The target is the probable transcription termination protein NusA, possibly a single domain of it.

Target sequence: MTRGIKFDKRTMELIQLFDTITGATTLDCVVFEEDDGSERICYMVNRKDLGKAIGKNGINVKKLREKLGKKIEVIAYSKELNKFIRYLLYPAKIERVEEQQRTDDKKVLIITVRPKDKGIAIGKNGRNIKKANVFIQRHTDVDSMVINMNE

Starting minibinder: MKYEELLELIEELSEGATADEILDFLDEHEDELQDFASDFVHWLEENGIDSSDYNIQFPVPEDEDGAAIENGGEGNVPAEIFQAFLEALANQ

All structures here, and all verdicts on whether binding improves, declines or holds, are computed rather than measured.

What does the substitution P59V do in a loop of the binder?

Prediction: It ranks better than the start and becomes the working design. Pro59 has no stable contact with the target, whereas Val59 rests against target Leu50 and Ile54. Nearby, binder Gln57 gains contact with target Tyr90, and binder Pro61 with target Gly51 and Gly55. A branched hydrophobic side chain probably suits this nonpolar patch, and removing proline may also let the loop settle differently.

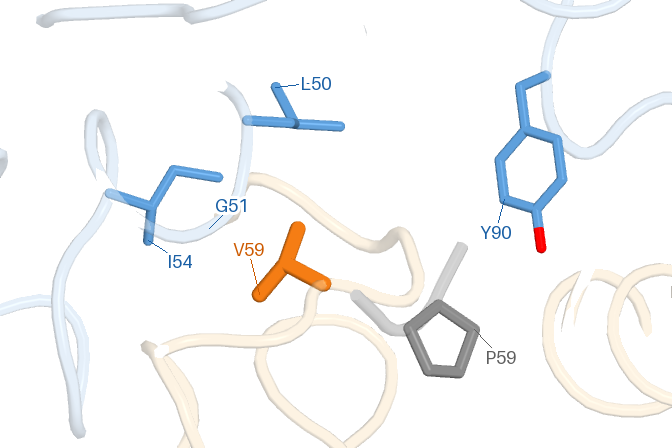
P59V, with the old side chain in gray, the new one in orange, and target Leu50, Gly51, Ile54 and Tyr90 in blue. The close-ups each come from a single predicted structure, whose polar contacts are dashed; the text follows the consensus of the predictions, so the two can differ.

How does the working design respond to S52P+N55A, both at loop positions?

Prediction: This design ranks worse and is set aside. Pro52 lies against target Arg127 but lacks the backbone hydrogen bond that Ser52 makes to target Arg40. Ala55 gives up the light contact of Asn55 with target Glu73 and Val74. Removing polar groups beside these target strands may be the cost, though neither substitution can be blamed separately.

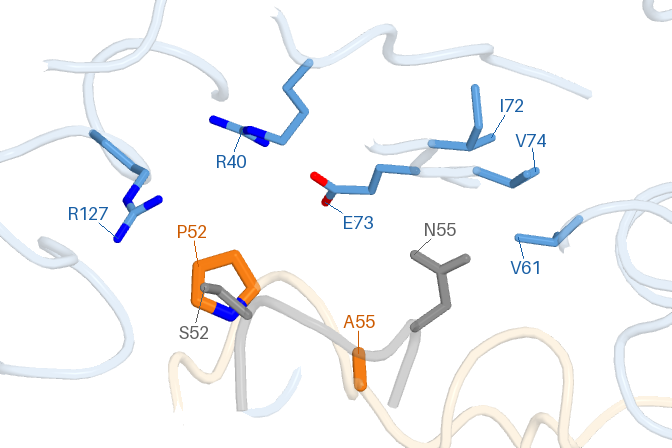
S52P+N55A with target Arg40, Glu73, Val74 and Arg127.

What follows from the loop substitutions P61K+G75L?

Prediction: The pair underperforms in silico and is dropped. Pro61 fits against target Gly51, Gly55 and Lys56, while Lys61 keeps only Lys56, a residue of like charge. Leu75 adds contact with target Asn57, but binder Asp63 loses its salt bridge to target Lys56, and binder Glu70 its hydrogen bond to the Asn57 backbone. These losses plausibly outweigh the new packing.

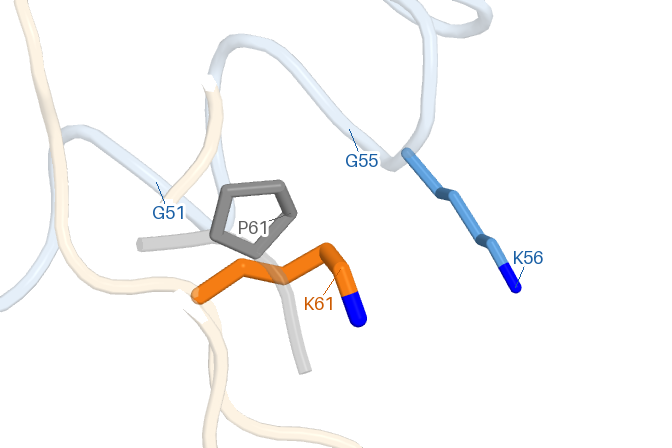
P61K with target Gly51, Gly55 and Lys56.

How does L23E+A37I, in the binder's second helix, compare?

Prediction: It ranks about the same, and the working design is unchanged. Ile37 meets target Tyr90 and Pro91 as Ala37 does, so its extra bulk finds no new partner. Glu23 exchanges the contact of Leu23 with target Lys48 for a glancing one with Arg47. Either both substitutions matter little or their effects cancel.

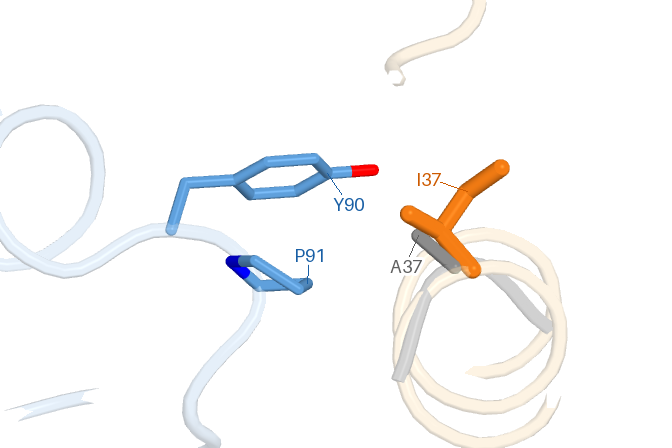
A37I with target Tyr90 and Pro91.

What happens with L23V+F58Y, which alters both the second helix and a loop?

Prediction: The design is inferior by the score and is not kept. Val23 no longer reaches target Lys48. Tyr58 only grazes target Arg47, Leu50 and Tyr90, without the backbone hydrogen bond from Phe58 to Arg47. The binder also shifts, and its Gln57 and Pro61 lose contacts, so the damage may reflect a displaced loop more than either side chain itself.

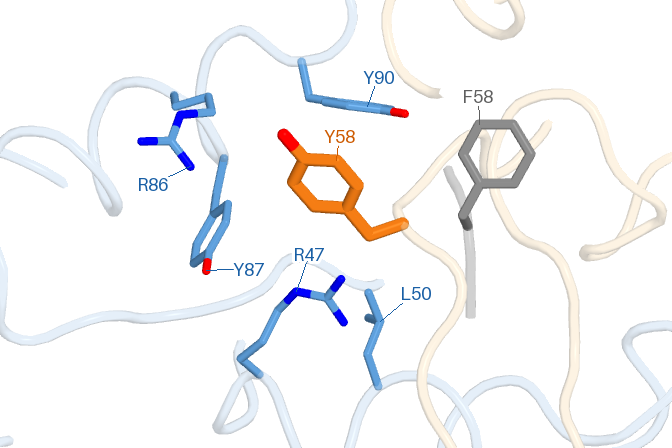
F58Y with target Arg47, Leu50 and Tyr90.

Where does the loop pair N55G+N76S rank?

Prediction: It ranks worse, so the working design stands. Asn76 only brushes target Gly58, whereas Ser76 hydrogen-bonds to target Lys62 and the Asn57 backbone. Gly55, however, loses the faint contact with target Glu73 and Val74. The contacts alone do not explain the decline, although glycine may make the loop too flexible.

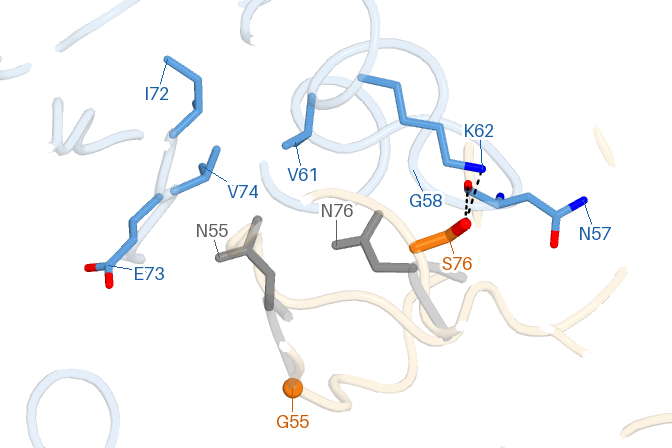
N55G+N76S with target Asn57, Gly58, Lys62, Glu73 and Val74.

What is the effect of Q34F in the second helix?

Prediction: It ranks far worse and is rejected. Gln34 lies against target Arg86, Tyr90 and Pro91 and hydrogen-bonds to the backbone of Ala92. Phe34 still meets Arg86 and Tyr90, but loses Pro91 and has no polar group to make that bond. Since this is a lone substitution, the large drop suggests that glutamine's combination of packing and hydrogen bonding anchors the helix.

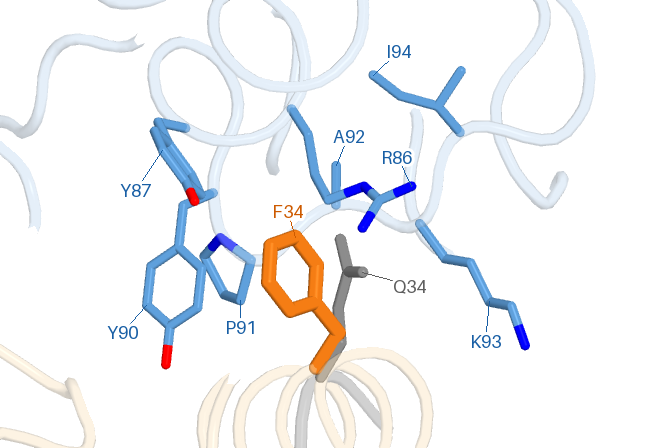
Q34F with target Arg86, Tyr90, Pro91 and Ala92.

How does the binder's loop take V59I+P61N?

Prediction: The pair is predicted to be tolerated, ranking about level, and is not carried forward. Ile59 keeps the valine's contacts with target Leu50 and Ile54 and adds Gly51. Asn61 retains target Lys56 but gives up the proline's contacts with Gly51 and Gly55. A gain at one position may offset a loss at the other.

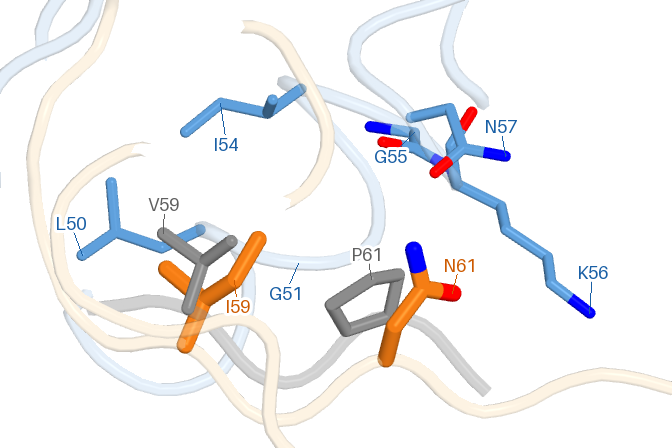
V59I+P61N with target Leu50, Gly51, Ile54, Gly55 and Lys56.

What comes of E30Y in the second helix?

Prediction: The design is comparable by the score, and Glu30 stays. Glutamate both touches target Arg86 and forms a salt bridge with it. Tyr30 gives up the charge pair but lies against Arg86 and target Tyr90, while binder Gln34 gains contact with target Lys93. The added packing appears to compensate for the salt bridge.

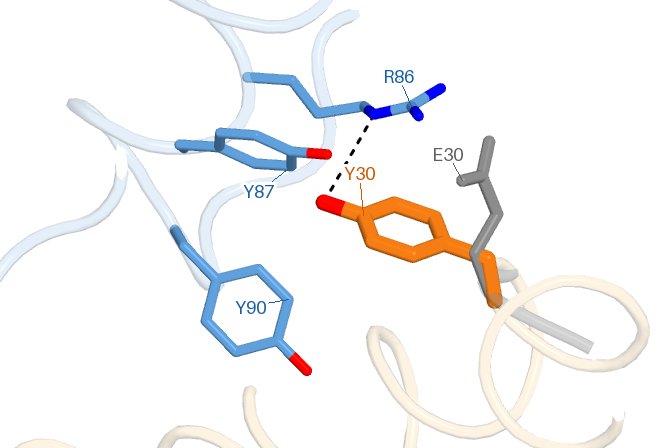
E30Y with target Arg86, Tyr87 and Tyr90.

Further along that helix, what does V41A do?

Prediction: It is predicted to be damaging, and Val41 is retained. Valine spans target Pro91 and Ile120, whereas the shorter Ala41 reaches only Ile120. Binder Ala37 also loses touch with Pro91. Valine's bulk probably helps fill this hydrophobic patch and seat the helix.

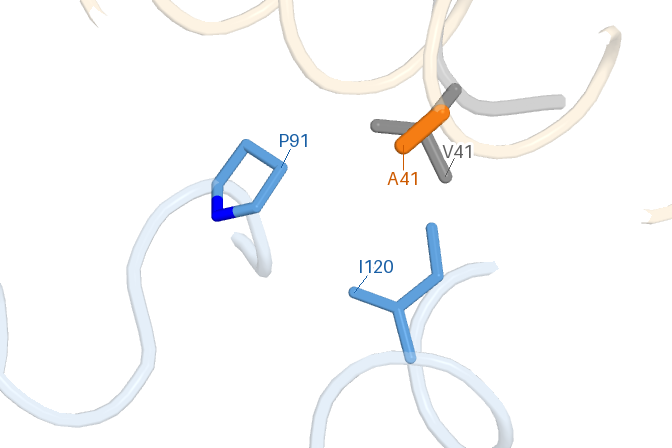
V41A with target Pro91 and Ile120.

How does L23Q+F58E fare, with one substitution in the second helix and one in a loop?

Prediction: It outperforms the working design in silico and replaces it, with P59V still in place. Where Phe58 offers a backbone hydrogen bond to target Arg47, Glu58 forms salt bridges with target Arg47 and Arg86 and rests against Tyr90. Gln23 loses the leucine's contact with target Lys48. The binder moves, bringing its Gln34 and Ser38 into new interactions with target Pro91 and taking its Val59 off target Leu50. An acid between the arginines is the likeliest source of the gain, but F58E is not tested alone.

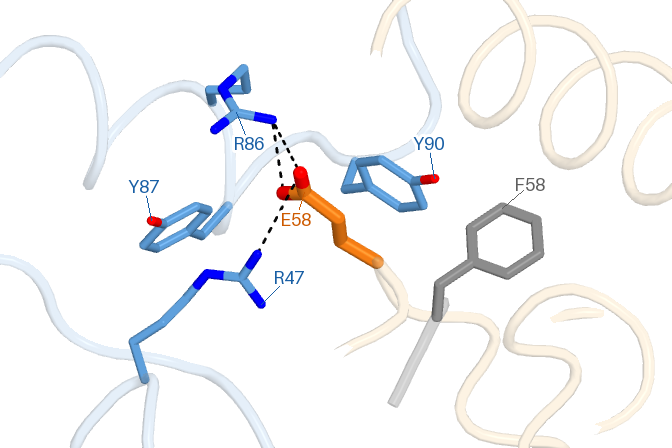
F58E with target Arg47, Arg86, Tyr87 and Tyr90.

What do the loop substitutions E62D+E70L do to this working design?

Prediction: Together they rank worse and are discarded. Glu70 lies against target Lys56 and hydrogen-bonds to the Asn57 backbone, while Leu70 merely skims target Ile54. The marginal contacts of binder position 62 move from target Lys48 and Lys52 to Asn57 and Lys62. The binder shifts, and although its Gln23 gains contacts, its Val41 leaves target Pro91 and its Asp50 and Asp53 lose salt bridges to target Arg127 and Lys71. The cost may therefore be spread across the interface.

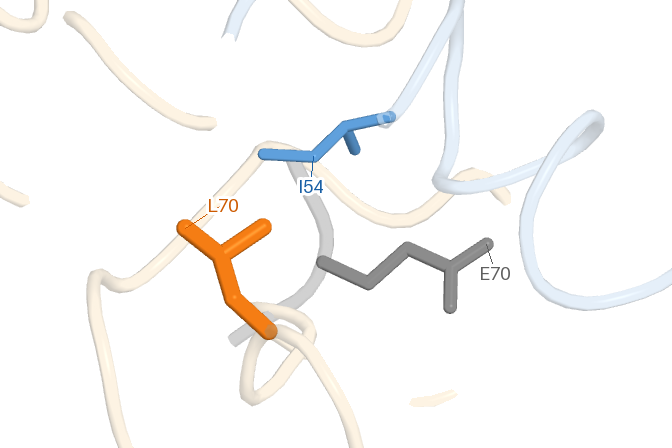
E70L with target Ile54, the old binder overlaid on the new pose.

What is the result of Q57E at a loop position?

Prediction: It underperforms in silico and is not adopted. Gln57 touches target Leu50 and Ile54 and hydrogen-bonds to the Val74 backbone, but Glu57 keeps only Ile54. Glutamate has nearly the same shape, yet its charged side chain cannot donate a hydrogen bond, and it may be repelled by target Glu73.

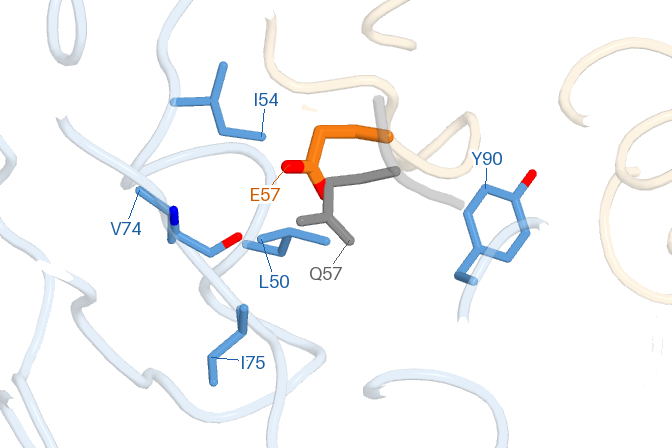
Q57E with target Leu50, Ile54 and Val74.

How does E62D behave on its own?

Prediction: It is inferior by the score, so Glu62 remains. Glutamate only brushes target Lys48 and Lys52, and aspartate only brushes Asn57, so local contacts explain little. The binder again shifts, separating its Val41 from target Pro91 and its Asp50 from target Arg127, despite some gains along the second helix. Shortening this side chain is enough to disturb the modelled pose, so E70L need not have caused the earlier decline.

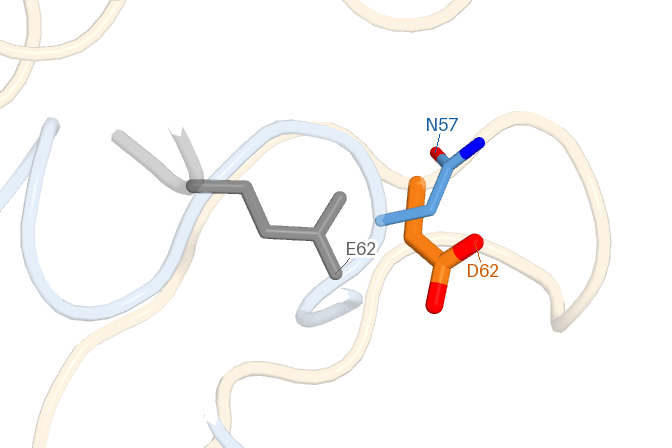
E62D with target Asn57, the old binder overlaid on the new pose.

What about Q57R+Q83E, in a loop and the third helix respectively?

Prediction: The pair is superior by the score and joins the working design. Arg57 keeps the glutamine's contact with target Leu50 and its hydrogen bond to the Val74 backbone, leaves Ile54, and adds a salt bridge to target Glu73. The design improves even though Arg57 sits near the positive target Lys131 and binder Glu58 loses its bridge to target Arg47. Neither Gln83 nor Glu83 makes lasting contact with the target, so Arg57 is the more plausible cause, though it is not isolated.

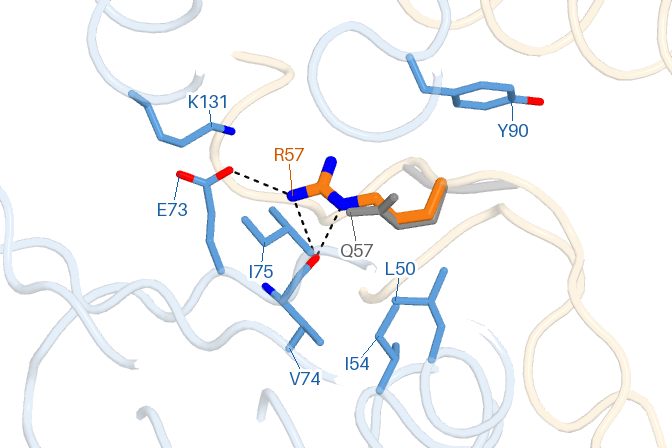
Q57R with target Leu50, Glu73, Val74 and Lys131.

How does the design change with S52D+R57E, both at loop positions?

Prediction: It ranks far worse, and neither substitution is kept. Glu57 touches only target Ile54, giving up Leu50, the Glu73 salt bridge and the Val74 hydrogen bond. Asp52 pairs with target Arg127 but loses the serine's hydrogen bonds to target Arg40. The binder shifts, and its Asp53 also parts from Arg40. The result agrees with Q57E in suggesting that an acid suits position 57 poorly, although S52D may share the blame.

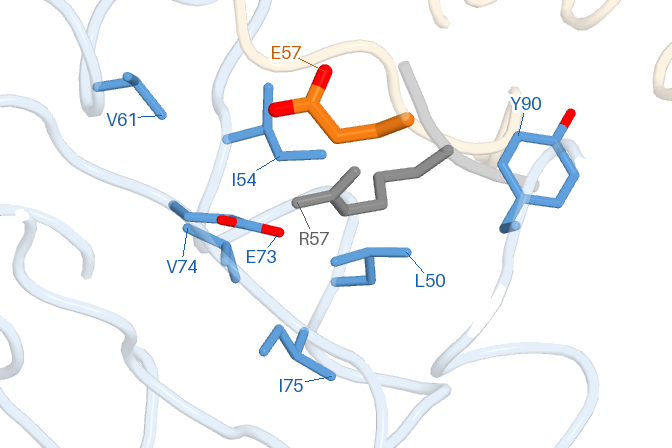
R57E with target Leu50, Ile54, Glu73 and Val74.

The best design overall carries L23Q+Q57R+F58E+P59V+Q83E. It ranks far better than the start, and its interface is predicted with confidence.

Final sequence: MKYEELLELIEELSEGATADEIQDFLDEHEDELQDFASDFVHWLEENGIDSSDYNIREVVPEDEDGAAIENGGEGNVPAEIFEAFLEALANQ

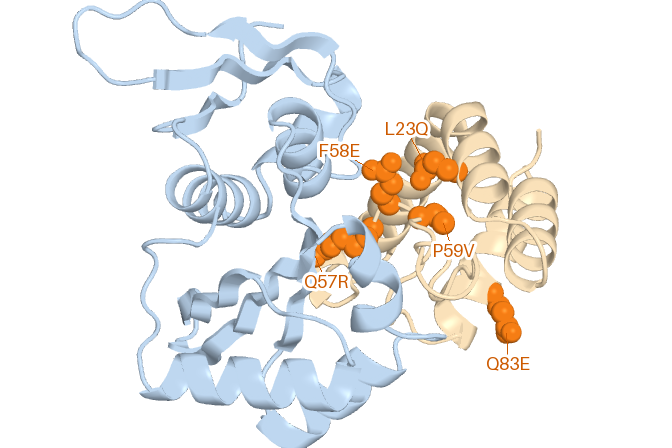
The whole final complex, with the target in pale blue, the binder in pale orange, and side chains that differ from the start as orange spheres.

Against this target, the predictions favor a binder helix laid across target Tyr90, Pro91 and Ile120. The clearest needs on that helix are a glutamine at position 34, which both packs and hydrogen-bonds to the target backbone, and a hydrophobic side chain at 41, where valine beats alanine. Binder Asp31, Asp35 and Asp39 meet the surrounding target Lys93, Arg114 and Lys116, though their contribution is untested. Position 30 accepts glutamate or tyrosine, and 37 appears to have room for isoleucine.

In the binder's loop, the predictions favor matching the local charge: arginine at 57 beside target Glu73 and the Val74 backbone, and glutamate at 58 beside target Arg86, each supported by a paired substitution. Valine is preferred to proline at 59, although its early packing does not persist in the final model. The predictions also favor keeping binder Ser52 and Asn55 against the target's strands, again on paired evidence. They argue against phenylalanine at 34, alanine at 41, glutamate at 57 and aspartate at 62, where even a side chain that hardly meets the target can alter how the whole binder sits.